Side-chain swaps in a nanobody directed at a Sphingomonadales toxin

The target is a toxin from Sphingomonadales, or possibly one domain of it: MRDIRLTRAAERDIGDIERFSAAEFGSAATFEYLTGLHEAMAHLRNFPGLGVPRDDLKPDVRSLRYASHRIYYRPMPRGILIQRILHYARQVRREMLDDR

The binder is a nanobody of 121 residues, numbered sequentially along the chain, which starts as: QVQLVESGGGLVQAGGSLRLSCTASGYTFSFAAMAWYRQAPGKERELVAAINVLGTTLYADSVKGRFTISRDNTKNTVSLQMDSLKPEDTAVYYCNARFRDFLSGRKYNFWGQGTQVTVSS

Structure prediction before any mutation:
């Protein structure tokens, strides 16, 4: 069975997105945005090769754009590991992509 | 296929409480956003509360602070705790599951049969 695992940083990223979106766009829009985000992660679990390789950051890291954010993830034997979910304009450094 | 079975409805006095439960079959629950809707006689079906797989919740303004939605993915159950009930909460309550099939890309909505909640004054 393939799983979606989230790093602690990715969990914090989702919380930050939730808080920002609720403040800017309200609770209904936030619910839909985060529902779509999970659907995108489930899509990547089923098709791990959909994202763009980011070997410039770390081996086996890939990214996929979802709306205003990029999902940074790594394929795993039993699923995927979501490492970060960051605004698409943000510069990303290898130190931000911890597996924990 | 997807089946949604509601329980916990009934007759209760104003100010009382009820807990609705909805059990879903199969892997659909683990990928679905779940919701409770209600429909009173002569009115449109309206959203009461929703919860997605990430645990994000959404409530109608009329029930905020009184109702609590929760999900248990190990039991494939979504629940609605309804406190401080008012006669205006009288309705048939429907469990709803929504998900997207990633193979086809189609979006699906599934509905339970509904459970009656009646709040007397």

The site is largely helical. Initially, the nanobody's CDR2 covers the target's Phe31, Leu34, Thr35 and His38, CDR1 reaches Met1 and Arg45, and CDR3 meets Glu32, Glu39, His43 and Phe47. All structures and binding outcomes here are computed, and none has been measured. Each mutant is compared with the parent sequence, meaning the best design up to that point.

The first swap, L58F, enlarges a CDR2 leucine that rests against the target's Ser27, Ala28 and Phe31. In the prediction, this mutant looks like a large step backward. No reliable binding arrangement emerges, so one can only suppose that the ring suits this spot poorly. Leu58 stays.

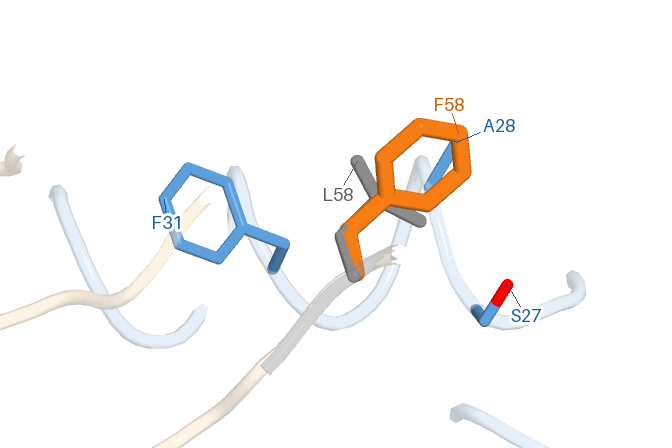
L58F beside the target's Ser27, Ala28 and Phe31, with the old side chain in gray, the new one in orange and target residues in blue. Only one of the repeated predictions is pictured each time, with dashes for its possible hydrogen bonds; the description keeps to bonds found in a majority of the models.

F99R replaces a CDR3 phenylalanine that has no lasting contact with the target. The computed verdict is improved binding, and the mutant becomes the parent sequence. Arg99 only grazes the target's Glu39, while the binder's Ala33 gains contact with Phe31 and its Asn52 settles against Thr35. The benefit may therefore be indirect, arising from how the loops sit.

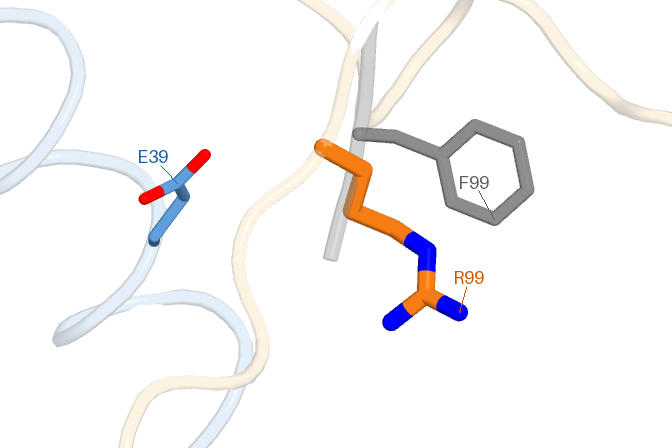
F99R near the target's Glu39.

F102Y adds a hydroxyl to a CDR3 ring that lies against the target's Ala40, His43 and Leu64. With this swap, engagement is predicted to be preserved. Tyrosine keeps Ala40 and His43 but loses Leu64, and the hydroxyl seems to add nothing, so Phe102 is retained.

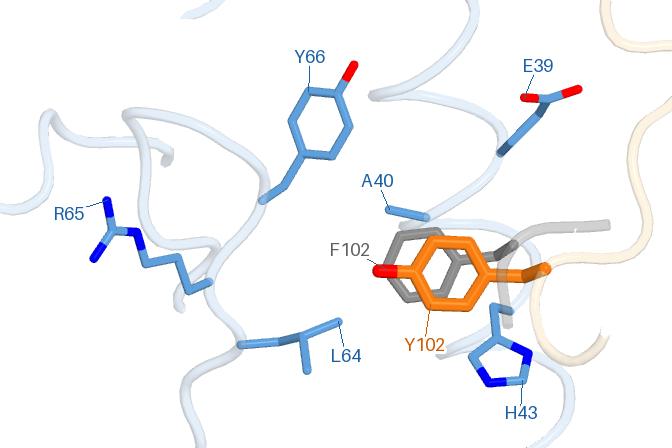
F102Y among the target's Glu39, Ala40, His43, Leu64, Arg65 and Tyr66.

L58F is now made in the parent sequence carrying Arg99, where the leucine still touches the target's Ser27, Ala28 and Phe31. The swap loosens the modelled grip and is discarded. This time the ring reaches the same residues as leucine, so the contacts alone do not explain the loss, although both attempts suggest that leucine's smaller, branched shape fits better.

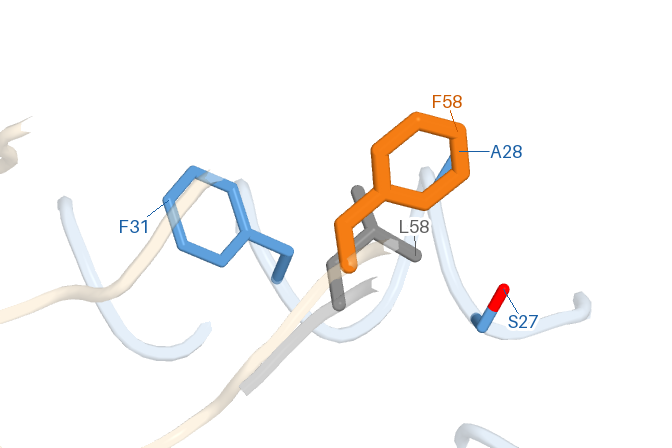
L58F in the Arg99 background, with the target's Ser27, Ala28 and Phe31.

F29Y adds a hydroxyl to a CDR1 phenylalanine with no consistent target contact. The complex is predicted to be much more stable, and this mutant becomes the parent sequence. Tyr29 lies against the target's Met1 and Arg45. A ring with a polar tip plausibly suits this patch, which combines a hydrophobic side chain with a charged one.

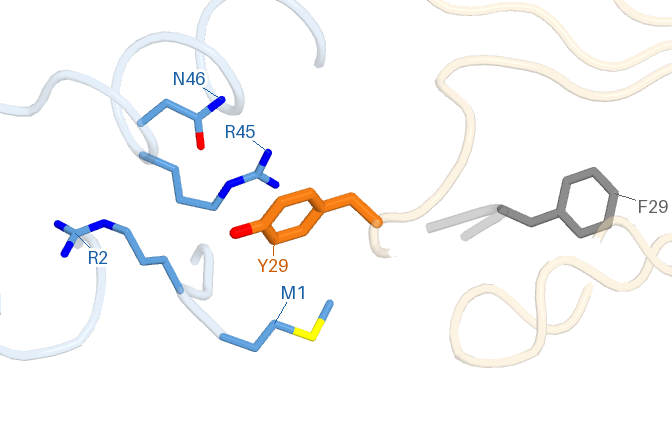
F29Y near the target's Met1, Arg2, Arg45 and Asn46, with the old binder laid onto the new pose.

Y29D exchanges that tyrosine, which touches the target's Met1 and Arg45, for a short acid. As modelled, the mutant looks like a wash. Asp29 forms a salt bridge with Arg45, while the binder's Leu54 loses contact with Ile14. Charge pairing apparently can stand in for the ring's packing, but with no gain, Tyr29 stays.

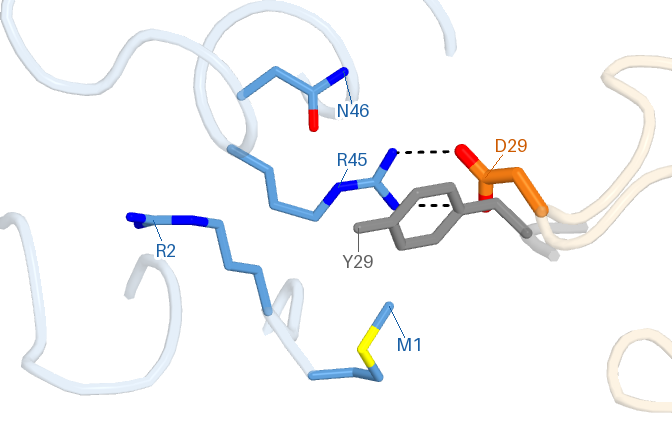
Y29D near the target's Met1, Arg2, Arg45 and Asn46.

R98P removes a CDR3 arginine that forms a salt bridge with the target's Glu32. The predicted verdict is reduced binding, and the swap is dropped. Pro98 finds no lasting partner. Proline also restricts the backbone and lacks an amide hydrogen, which may disturb the base of the loop, so the loss cannot simply be assigned to the missing bridge.

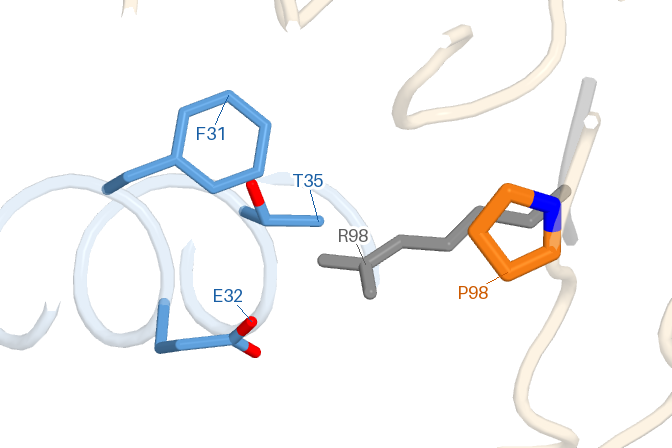
R98P near the target's Phe31, Glu32 and Thr35.

A33M lengthens a CDR1 alanine that touches the target's Phe31. If the binder takes on this swap, its engagement is expected to be severely impaired. Methionine still meets Phe31 but gains no other partner, and probably crowds a space that a methyl group already fills. Ala33 is kept.

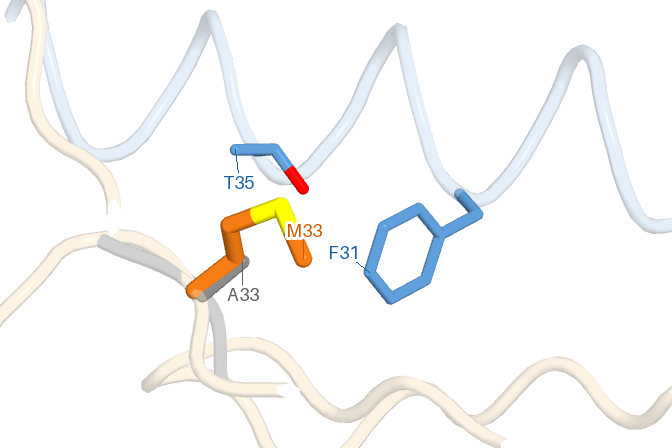
A33M beside the target's Phe31 and Thr35.

L103W enlarges a CDR3 leucine that only brushes the target's Phe47. Grafting it onto the parent sequence leaves the predicted grip about unchanged. Tryptophan makes fuller contact with Phe47, but this spot seems to contribute little, and the swap is not carried forward.

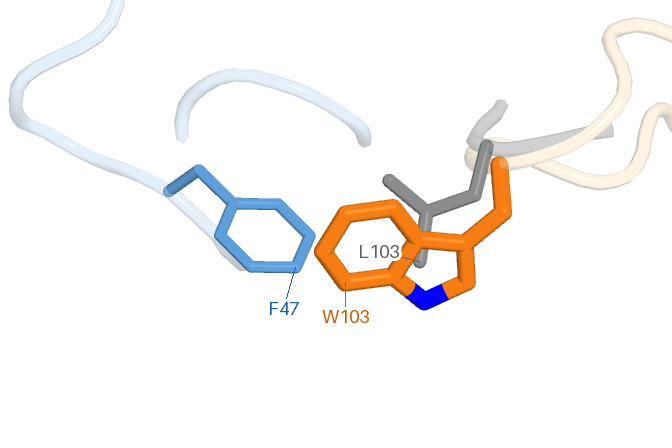
L103W beside the target's Phe47.

R99V puts a short, branched residue in place of the arginine that grazes the target's Glu39. The computed complex is less stable, so Arg99 remains. Valine makes no lasting contact, the binder's Tyr29 loses Met1 and Arg45, and its Leu54 loses Met41. These changes in other loops again suggest that position 99 influences how the whole binder sits.

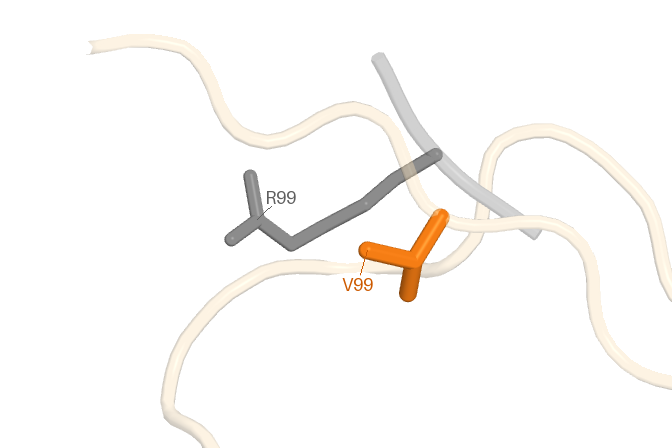
R99V, with no target residue close enough to be drawn.

T56R introduces a long, charged side chain where a CDR2 threonine touches the target's Phe31 and Leu34. This mutant looks like a step backward in the prediction and is set aside. Arg56 forms a salt bridge with the target's Glu18 but abandons threonine's partners. The binder's Phe102 gains contact with Ala40 and Leu64, while its Leu54 loses Ile14 and Met41. The bridge probably fails to repay the hydrophobic packing lost around CDR2.

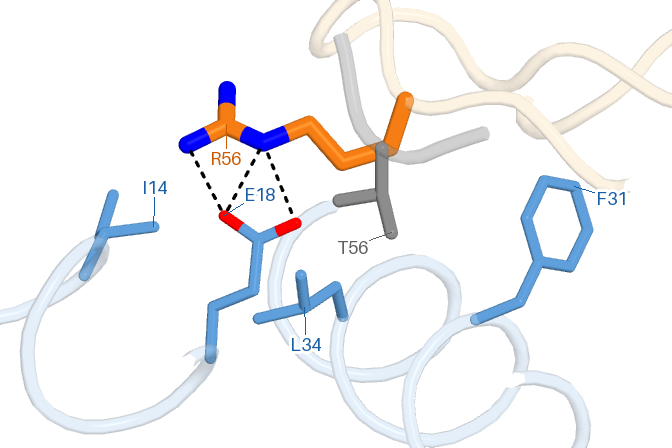
T56R among the target's Ile14, Glu18, Phe31 and Leu34.

Y29Q substitutes a neutral amide for the tyrosine lying against the target's Met1 and Arg45. The modelled verdict is reduced binding, and Tyr29 is retained. Glutamine merely skims Arg45 and Asn46. Polarity alone seems insufficient, since it offers neither tyrosine's broad surface nor aspartate's charge.

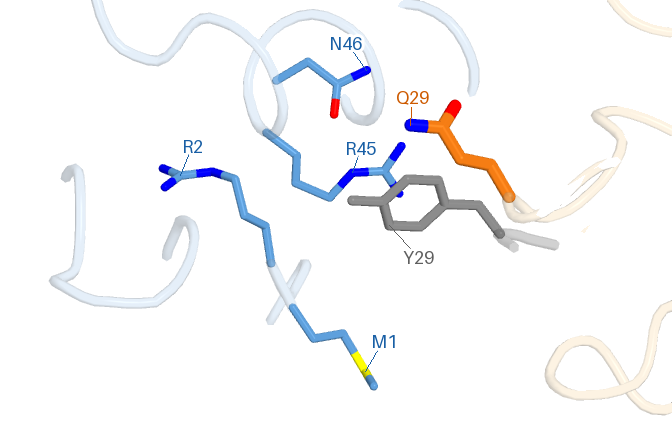
Y29Q near the target's Met1, Arg2, Arg45 and Asn46.

N52Q adds a methylene to a CDR2 asparagine that touches the target's Phe31 and Thr35 and hydrogen-bonds to the latter. Engagement is predicted to be greatly impaired, so Asn52 stays. Gln52 keeps the hydrogen bond but now lies against Leu34 and His38, and the binder shifts. Its Leu47, Leu54 and Leu58 pick up the target's Phe31, Ile4 and Thr30, respectively, while Tyr29 loses Met1 and Arg45 and Leu54 loses Ile14. The longer side chain apparently preserves the bond only by displacing the binder.

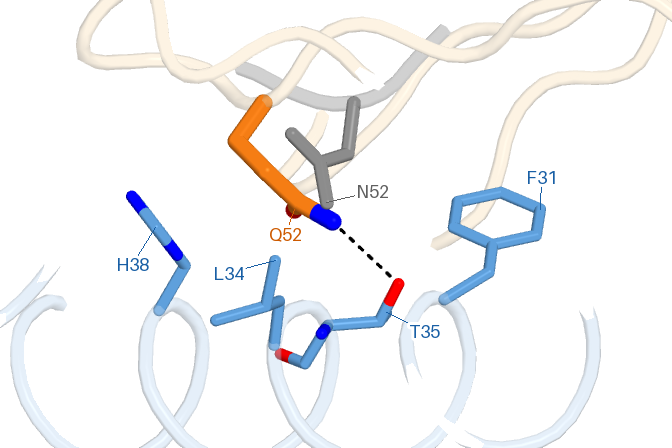
N52Q among the target's Phe31, Leu34, Thr35 and His38.

L54F enlarges a CDR2 leucine that touches the target's Ile14, Leu34, His38 and Met41. The swap improves the predicted grip, and the mutant becomes the parent sequence. Phe54 keeps all of these partners and also reaches Leu37, which suggests that this mostly hydrophobic pocket between helices has room that leucine leaves unfilled.

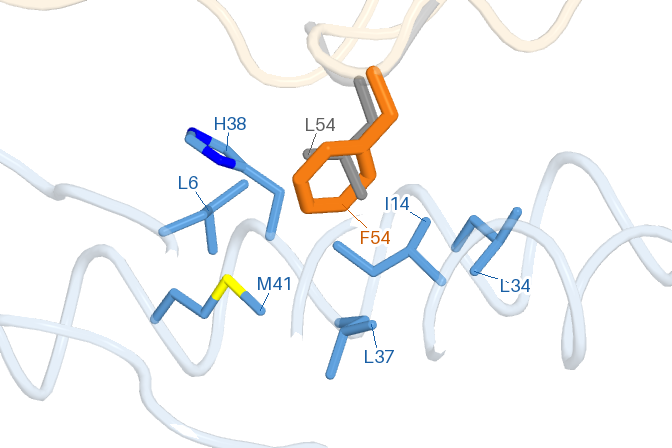
L54F among the target's Leu6, Ile14, Leu34, Leu37, His38 and Met41.

R99L replaces the arginine at the edge of the target's Glu39 with leucine. The complex is expected to be about as stable as before, and Arg99 is left in place. Leucine makes no lasting contact, so a positive charge appears unnecessary here. The contacts do not reveal why it is tolerated when valine, in an earlier parent sequence, is not.

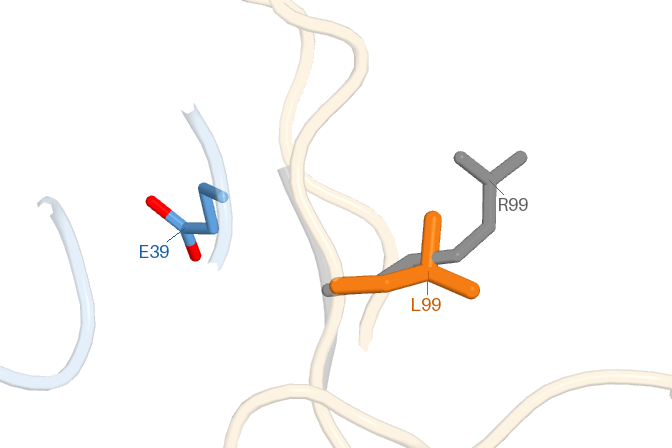
R99L near the target's Glu39.

R98T shortens the arginine that pairs with the target's Glu32. In the prediction, the mutant looks like a wash, and the parent sequence is unchanged. Thr98 has no lasting target contact, so the salt bridge seems dispensable. Proline's earlier cost thus more likely comes from its effect on the backbone.

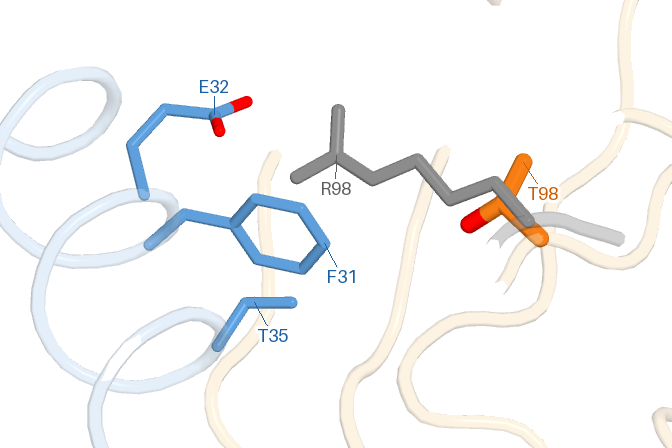
R98T near the target's Phe31, Glu32 and Thr35.

S30E, A32P and R99D are made together. Beforehand, Ser30 in CDR1 brushes the target's His38, Ala32 rests against Glu39, and Arg99 grazes that same glutamate. The computed verdict is improved binding, and all three are adopted. Glu30 lies against His38, hydrogen-bonds to it and forms a salt bridge with Arg45, while Pro32 touches His38 and Glu39. Asp99 places a negative charge near Glu39, which would ordinarily be unfavorable. Elsewhere, the binder's Tyr29 gains the target's Arg2, and its Phe102 gains Leu64 and Tyr66. The added contacts may outweigh the repulsion, but no single swap can be credited.

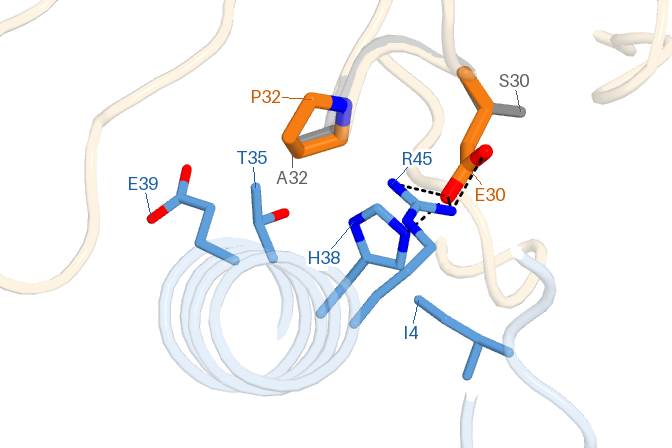
A32P and S30E near the target's Ile4, Thr35, His38, Glu39 and Arg45.

This mutant is the best design overall, with a confidently modelled interface and far better predicted binding than the start. It carries F29Y, S30E, A32P, L54F and, by way of arginine, F99D: QVQLVESGGGLVQAGGSLRLSCTASGYTYEFPAMAWYRQAPGKERELVAAINVFGTTLYADSVKGRFTISRDNTKNTVSLQMDSLKPEDTAVYYCNARDRDFLSGRKYNFWGQGTQVTVSS

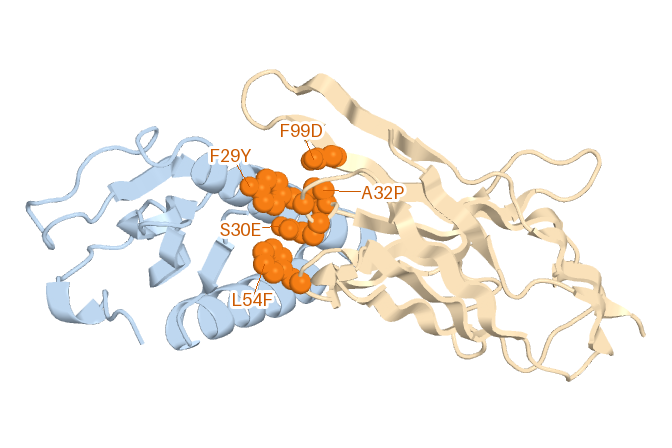
The final complex, with the target in pale blue, the binder in pale orange and side chains that differ from the start as orange spheres.

For this target, the predictions favor a close fit around its Phe31 and Thr35, provided by the binder's small Ala33, short hydrogen-bonding Asn52, compact Thr56 and branched Leu58. The enlargements tried at these positions are best avoided, even when they add a salt bridge. Bulk is favored at binder position 54, where phenylalanine occupies the pocket lined by the target's Ile14, Leu34, Leu37, His38 and Met41. Near the target's Arg45, position 29 does best with tyrosine or aspartate, and less well with phenylalanine or glutamine. Glu30, Pro32 and Asp99 are supported only as a group. In CDR3, position 102 accepts phenylalanine or tyrosine against the target's Ala40 and His43, tryptophan at 103 adds no evident benefit, and the bridge to Glu32 appears optional, but the predictions argue against proline at 98 and against valine or the original phenylalanine at 99.